# Design review: a minibinder against a bacterial N-acetyltransferase domain-containing protein

Target sequence, possibly one domain of the full protein: MKTNFTIRQAQQSDAVALKELFQNTVLVINRRDYSQAEVEDWASCGNNLSNIKERIETHYFVVAVNQQSQIVGFSSITPQGYLHSMFVHKDFQGEGIATMLLEEIERYAITAGITRITSEVSLTARPFFEKKGYVVEKEQKRKANQLSLTNFLMAKEVVFLEYYNKKVTD

Starting binder, 64 residues: MSVFEEMLEIGLKKIGKNEKYRKIFRRHFKRFEKKIKGEKNLSEEEIRERAEFFIEQFLEFLER

Here is the predicted structure of the unmutated complex.
Amino acid sequence: MKTNFTIRQAQQSDAVALKELFQNTVLVINRRDYSQAEVEDWASCGNNLSNIKERIETHYFVVAVNQQSQIVGFSSITPQGYLHSMFVHKDFQGEGIATMLLEEIERYAITAGITRITSEVSLTARPFFEKKGYVVEKEQKRKANQLSLTNFLMAKEVVFLEYYNKKVTD
Amino acid sequence: MSVFEEMLEIGLKKIGKNEKYRKIFRRHFKRFEKKIKGEKNLSEEEIRERAEFFIEQFLEFLER
């Protein structure tokens, strides 16, 4: 049911909903791979709404919405090709939302002349990004608020030919 | 002029004067050309048809 969701750019009025989505997803979903203390520390990074509001202004920042206009996922990328965020609402996992968001991010990257996307990817998200052609360049520990959490610096070369090839085979 | 040079010029004409998009198109068309040259037994007509589709899909991609 991939047609149940649409993609739009984020607006400043979305900031509280985005904070809540981020915090709830980290606390519930990322607990699979991080301790309770780690997810609590990570989620606390969302307490400062000014950071989310700034990214809405400075990144290409998109949200996925359902038919009730509820935000069910979001992602953002800098003009330089750094994919900062990828989160799907805890109650809407496994419905292709991350794929829709990533396809839109990659489309934007190509049209902006970005040739390589990089991202710091969680333990939980790593399999998704690997399936999408991202390669781990470095395992690292990064400080969230008070605690350091393991993540992976991953990268992908973005090429229009991959899009063309999908259209030919469809 | 090769069929690839012909089709590159057609794509660039359809994009027009936007130098950023022309540069992006040239980069991606070069990868397309390399792929097609690696395939055996394609006629010029078949190459032209594939390149036309490539151009159409690229233009749709720019439209957002």

The site combines two stretches of the target. One runs from helical residues E104, R107, I110, T111 and A112 into a loop bearing G113 and T115. The other leads from loop residues V158 and V159 into a helix presenting F160, L161, Y163, Y164, N165, K167 and V168. The binder meets this surface with helix 2 (contacts from K20 to K35), helix 3 (F53 to L62) and its terminal R64.

All structures and outcomes here come from computation, and none has been measured by experiment. Each variant is built on and compared with the reference, the best design up to that point.

## 1. H28W

With H28W, the binder is predicted to bind the target far less tightly. H28, on binder helix 2, rests against target I110, V159 and F160 and hydrogen-bonds to the F160 backbone. The variant cannot be placed reliably, perhaps because tryptophan is too bulky for this spot. The starting design remains the reference.

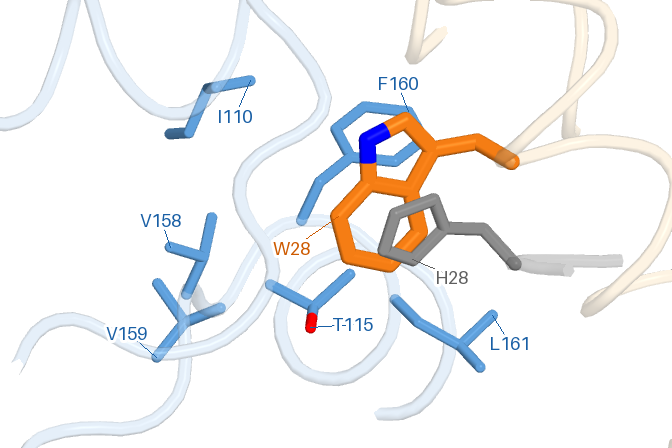
H28W, with the old side chain in gray, the new one in orange, and target residues including I110, V159 and F160 in blue. These views use one predicted model apiece and draw its polar contacts as dashes; the description keeps to bonds found in a majority of the models.

## 2. R64K

R64K produces predicted binding about equivalent to that of the reference. The binder's terminal arginine touches target R107, bringing two positive charges close together. Lysine keeps both the contact and the charge, which may be why little changes. R64 stays.

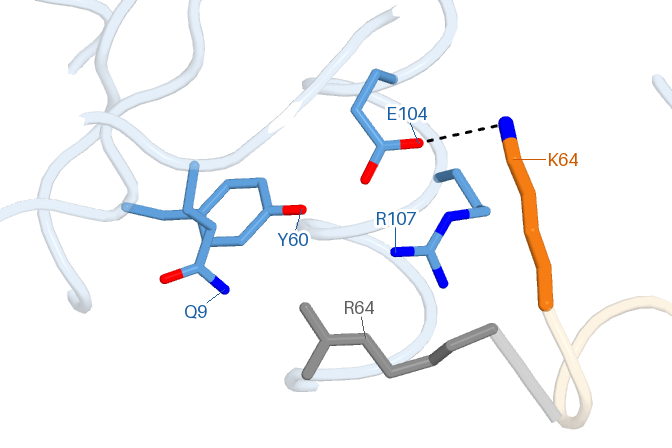
R64K beside target E104 and R107.

## 3. K20H+R50W+F53V+F61E

Modeling suggests that K20H+R50W+F53V+F61E greatly loosens binding. In the reference, binder K20 touches target A112, and binder R50 grazes target Y164. Binder F53 covers target Y164, K167 and V168, while binder F61 sits among target R107, I110, T111, F160 and Y163. No dependable complex emerges. A carboxylate in the largely nonpolar surroundings of position 61 is a plausible cause, but the four changes cannot be separated, and all are dropped.

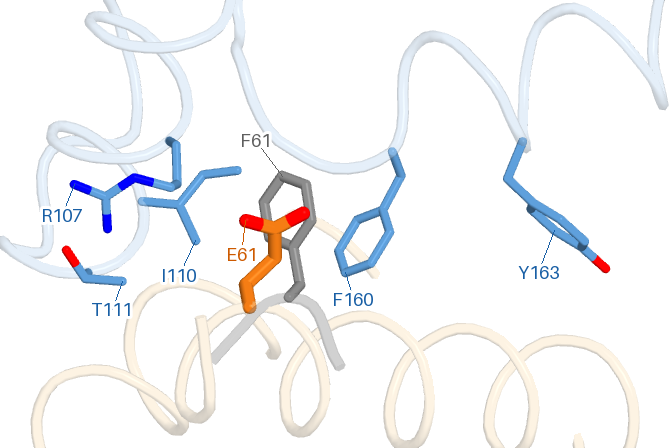
F61E among target R107, I110, T111, F160 and Y163.

## 4. F61Q

With F61Q, the binder is expected to hold the target far less tightly. This single change on helix 3 is enough to leave the binding mode uncertain. A polar amide is probably a poor substitute for the ring that lies against target I110, F160 and Y163. The reference is unchanged.

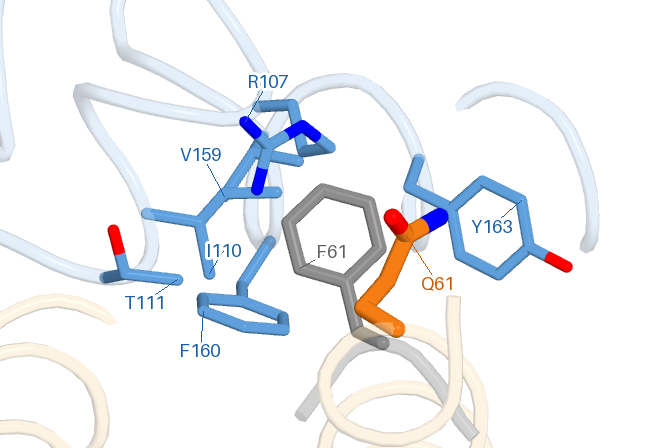
F61Q with target I110, F160, Y163 and their neighbors.

## 5. K35R

K35R produces looser predicted binding than the reference. K35, on binder helix 2, lies against target L161 and N165. Arginine preserves the charge, and its broader tip may fit less well, but the variant's placement is too uncertain for contacts to explain the loss. K35 stays.

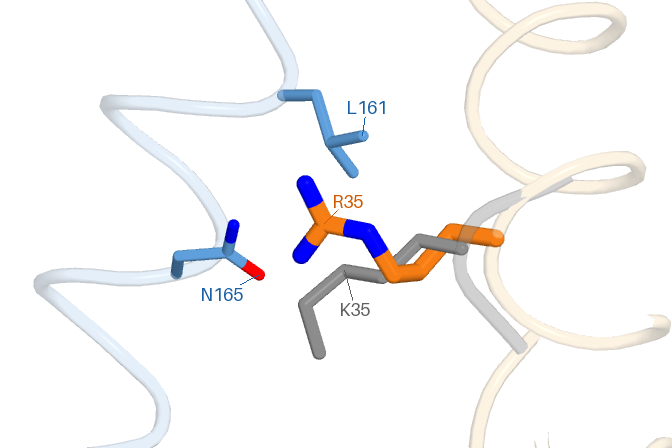
K35R near target L161 and N165.

## 6. F54H

Modeling suggests that F54H loosens binding sharply. F54, on binder helix 3, meets the aromatic rings of target F160 and Y164, and the variant finds no convincing position on the target. Histidine is also a flat ring, so its smaller size and greater polarity are the likely problems. F54 is retained.

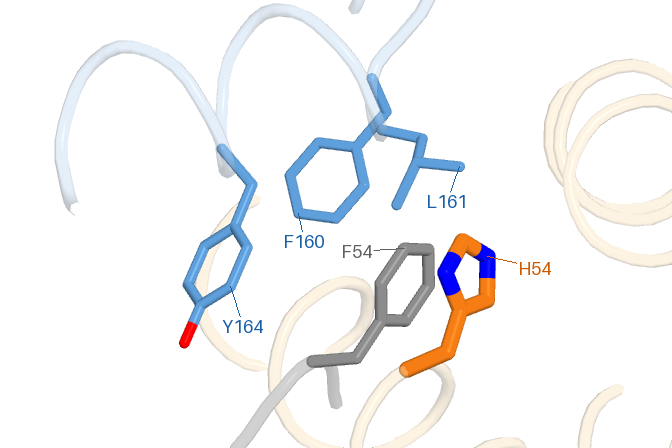
F54H facing target F160, L161 and Y164.

## 7. R31I+I36M

With R31I+I36M, the binder is predicted to bind more tightly. Position 31, on binder helix 2, gives up a salt bridge to target E157, keeps target V159 and adds target L161. Binder Q57 also gains contact with target F160. Neither side chain at 36 touches the target consistently. Nonpolar packing at 31 may outweigh the lost charge pair, although neither change is tested alone. This variant becomes the reference.

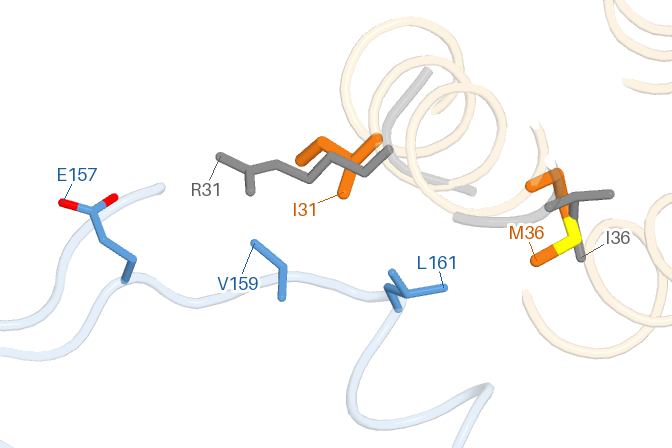
R31I+I36M, with target E157, V159 and L161.

## 8. K35L

K35L, compared with the new reference, produces looser computed binding. Lysine and leucine both touch target L161, so the contacts do not explain the difference. A more hydrophobic side chain does not necessarily help, even beside a leucine. The change is discarded.

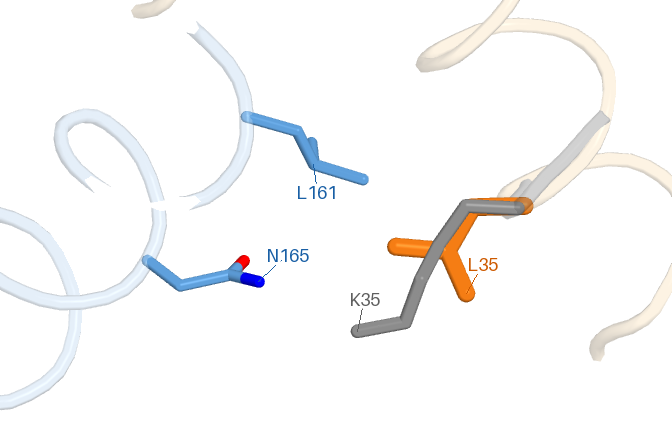
K35L near target L161 and N165.

## 9. F61H

Modeling suggests that F61H makes binding much looser. Binder F61 here contacts target R107, I110, F160 and Y163, whereas the histidine variant yields no trustworthy complex. Together with F61Q, this points to polarity as a liability at 61, even in a ring. The reference stands.

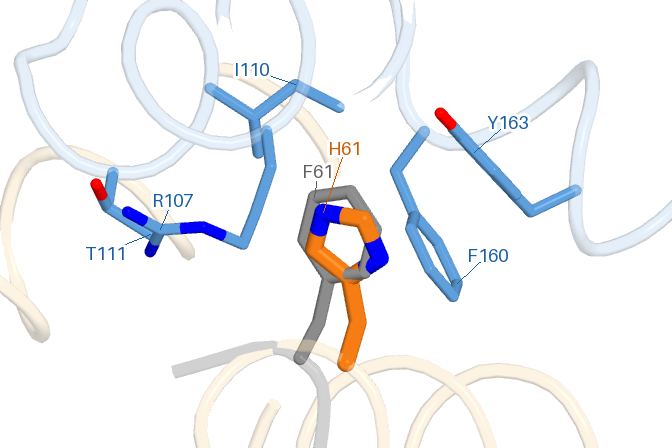
F61H among target R107, I110, F160 and Y163.

## 10. F61M

With F61M, the binder appears in the model to bind more tightly. Methionine keeps target R107, I110 and F160 and exchanges target Y163 for T111, while binder H28 loses touch with target I110. Position 61 evidently need not be aromatic, and a flexible nonpolar chain may adapt well to this surface. The variant becomes the reference.

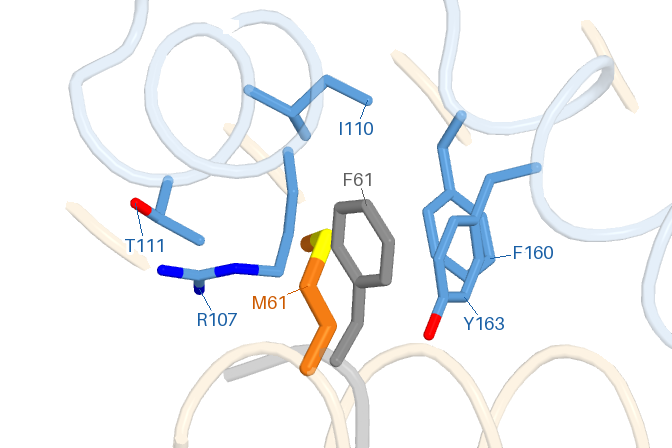
F61M among target R107, I110, T111, F160 and Y163.

## 11. F32N

F32N produces much looser predicted binding than the reference. On binder helix 2, the phenylalanine's contact with target Y164 gives way to contact with target L161 and a hydrogen bond to the target F160 backbone. Other contacts appear too, including a hydrogen bond from binder R27 to the target V158 backbone. However, binder I31 loses target L161, and binder F53 loses target K167 and V168. The new bonds apparently cannot repay the lost packing, and F32 stays.

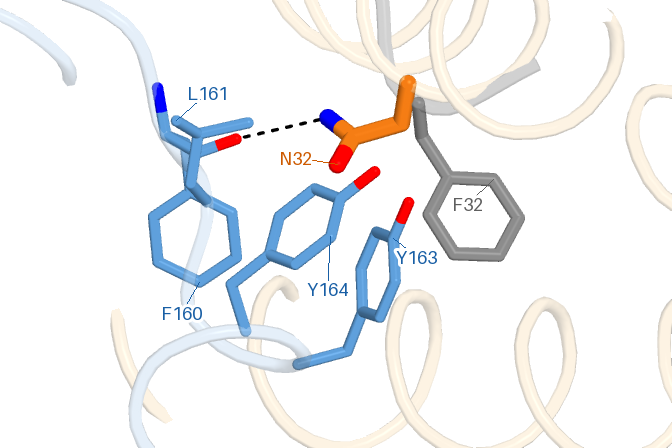
F32N beside target F160, L161, Y163 and Y164.

## 12. K20Y+R64Q

The modeled complex suggests that K20Y+R64Q greatly loosens binding. Binder Y20 keeps contact with target A112 and adds hydrogen bonds to the backbone of target A112 and G113. Binder Q64 still touches target R107 but lacks the salt bridge to target E104 that R64 makes in this reference. Farther off, binder I31, F32 and F53 lose target L161, Y164 and K167, respectively. The binder may be seated differently, but neither change can be singled out, and neither is kept.

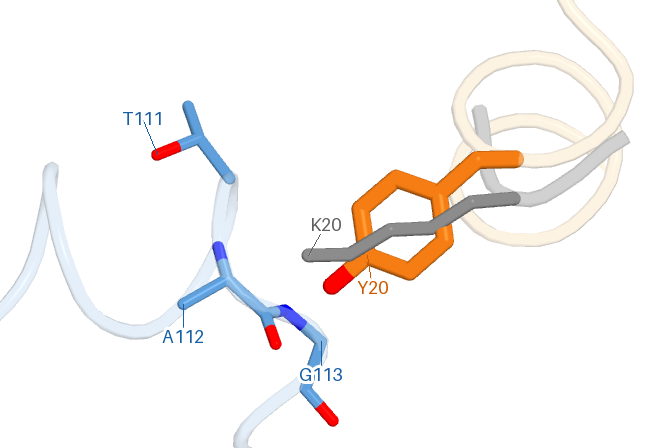
K20Y next to target T111, A112 and G113.

## 13. Q57L

With Q57L, the binder is expected to bind more tightly. Glutamine at this helix 3 position touches target F160 and K167. Leucine keeps both and adds target Y163 and Y164, and binder M61 now reaches target Y163 as well. A nonpolar side chain probably suits this aromatic face better than an amide does. Q57L joins the reference.

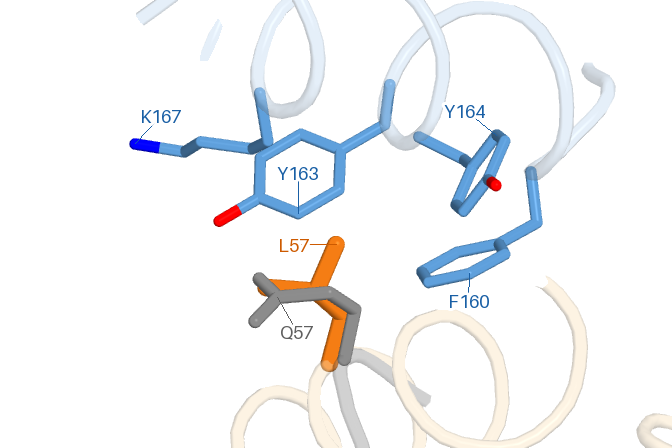
Q57L facing target F160, Y163, Y164 and K167.

## 14. H28E

H28E produces looser computed binding than the reference. Glutamate preserves the contact with target F160 and a hydrogen bond to its backbone, but loses target V159, and binder M61 loses target Y163. Histidine therefore seems to contribute through its ring packing as well as its hydrogen bond. H28 stays.

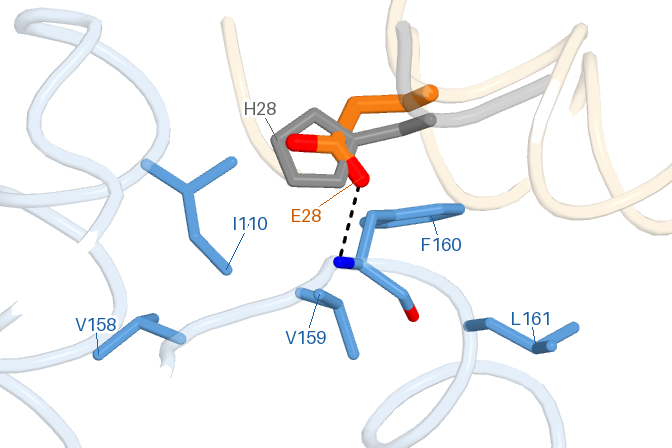
H28E near target I110, V159 and F160.

## 15. H28E+F53Y

The modeled complex suggests that H28E+F53Y loosens binding. The losses seen with H28E alone recur, and binder L62 also parts from target T111. Binder Y53 covers target Y164, K167 and V168 just as phenylalanine does, and it does not make up for the glutamate. The pair is set aside.

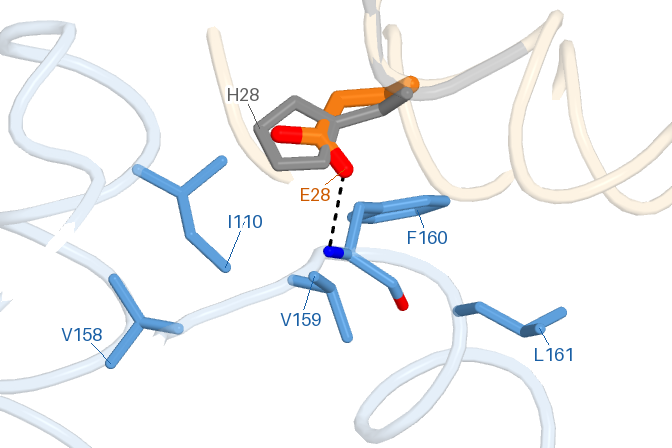
H28E in the paired variant, with target I110, V159 and F160.

## 16. I24G+R27H+H28L+R64Y

With I24G+R27H+H28L+R64Y, the binder is predicted to bind far less tightly. In the reference, binder I24 and R27 touch target G113 and T115, respectively, binder H28 bonds to the target F160 backbone, and binder R64 pairs with target E104. The variant has no reliable placement. A leucine side chain cannot hydrogen-bond, and glycine tends to destabilize helices, but the share of each change is unknown. None is carried forward.

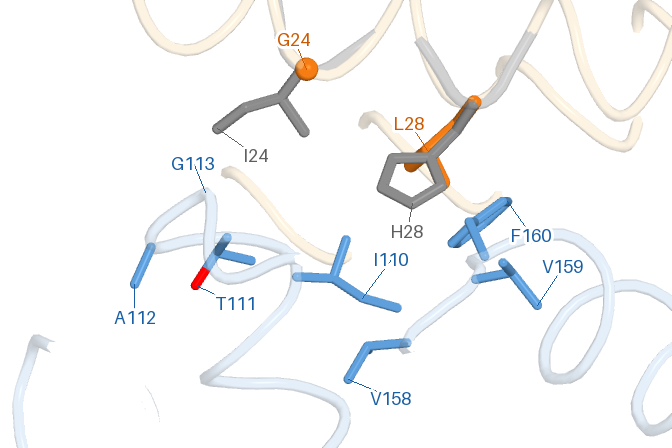
H28L and I24G, laid onto the earlier design's pose, near target I110, G113, V159 and F160.

## 17. I24V+R50K+F53Y+M61Y

I24V+R50K+F53Y+M61Y produces tighter predicted binding than the reference. Binder V24 touches target I110 instead of G113, and the backbone of binder K50 hydrogen-bonds to target Y164. Binder Y53 keeps its predecessor's contacts. Binder Y61 retains all of methionine's partners and adds a hydrogen bond from its own backbone to target R107. The new bonds and shifted packing may both help, though no change is isolated. All four enter the reference.

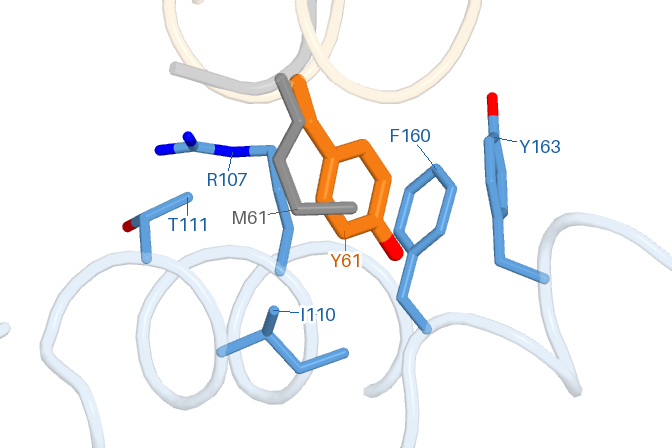
M61Y among target R107, I110, T111, F160 and Y163.

## 18. F4Y+H28Q+Y53F+Y61Q

The modeled complex suggests that F4Y+H28Q+Y53F+Y61Q loosens binding severely. Binder position 4, on helix 1, has no lasting target contact, and position 53 keeps its partners. Binder Q28 still bonds to the target F160 backbone but loses target I110 and V159. Binder Q61 gains a hydrogen bond to target Y163 but loses target I110 and T111. Reduced packing at 28 and 61 is the likeliest explanation, in line with the earlier single changes. The reference stands.

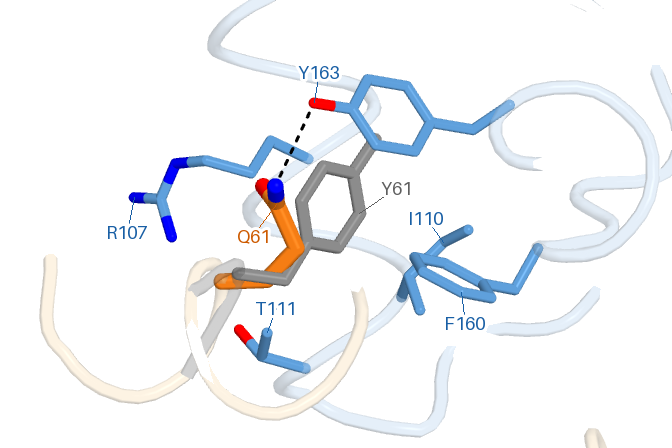
Y61Q with target R107, I110, T111, F160 and Y163.

## 19. Y61R

With Y61R, the binder is expected to bind far less tightly. Arginine still reaches target R107, F160 and Y163, but loses target I110 and T111 and the backbone hydrogen bond. Its positive charge beside target R107 may add to the cost. Y61 stays.

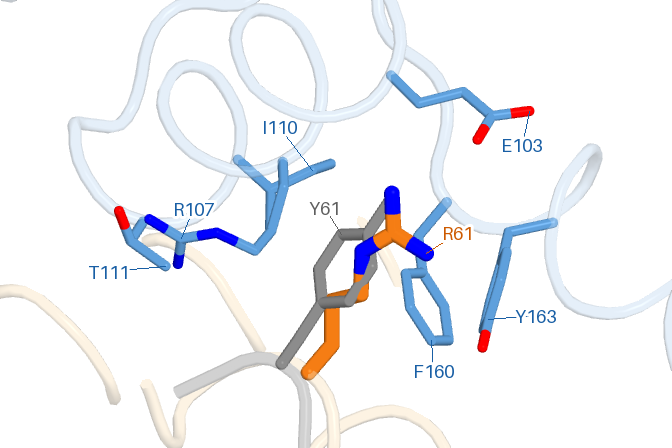
Y61R with target R107, I110, T111, F160 and Y163.

## The resulting design

The best design overall is variant 17: MSVFEEMLEIGLKKIGKNEKYRKVFRRHFKIFEKKMKGEKNLSEEEIREKAEYFIELFLEYLER

It differs from the start by I24V+R31I+I36M+R50K+F53Y+Q57L+F61Y. Its interface is modeled with confidence, and it is predicted to bind far more tightly than the starting design.

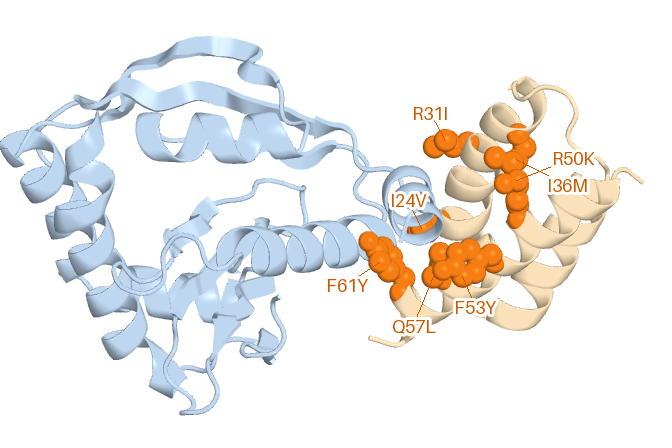
The whole final complex, with the target in pale blue, the binder in pale orange and the side chains that differ from the start as orange spheres.

## What this target wants from a binder

The predictions favor nonpolar coverage of target I110, F160, L161, Y163 and Y164. Binder helix 3 supplies much of it through an aromatic ring at 53, phenylalanine at 54 and leucine at 57, supported by the untested F58 and L62. Binder position 61 does best with a large, mostly nonpolar side chain that reaches target I110. Methionine improves on phenylalanine there, and tyrosine serves in the best combination.

On binder helix 2, the favored residues are H28, which combines ring packing with a hydrogen bond to the target F160 backbone, F32 against target L161 and Y164, and K35, which outperforms both arginine and leucine. Binder I31 appears to suit target V159 and L161, though it is only tested together with M36.

The predictions argue against charged or strongly polar side chains at binder position 61, histidine at 54, asparagine at 32, and tryptophan or glutamate at 28. They also discourage pursuing hydrogen bonds at the expense of packing, since several variants gain such bonds, shed nonpolar contacts and are predicted to bind far less tightly.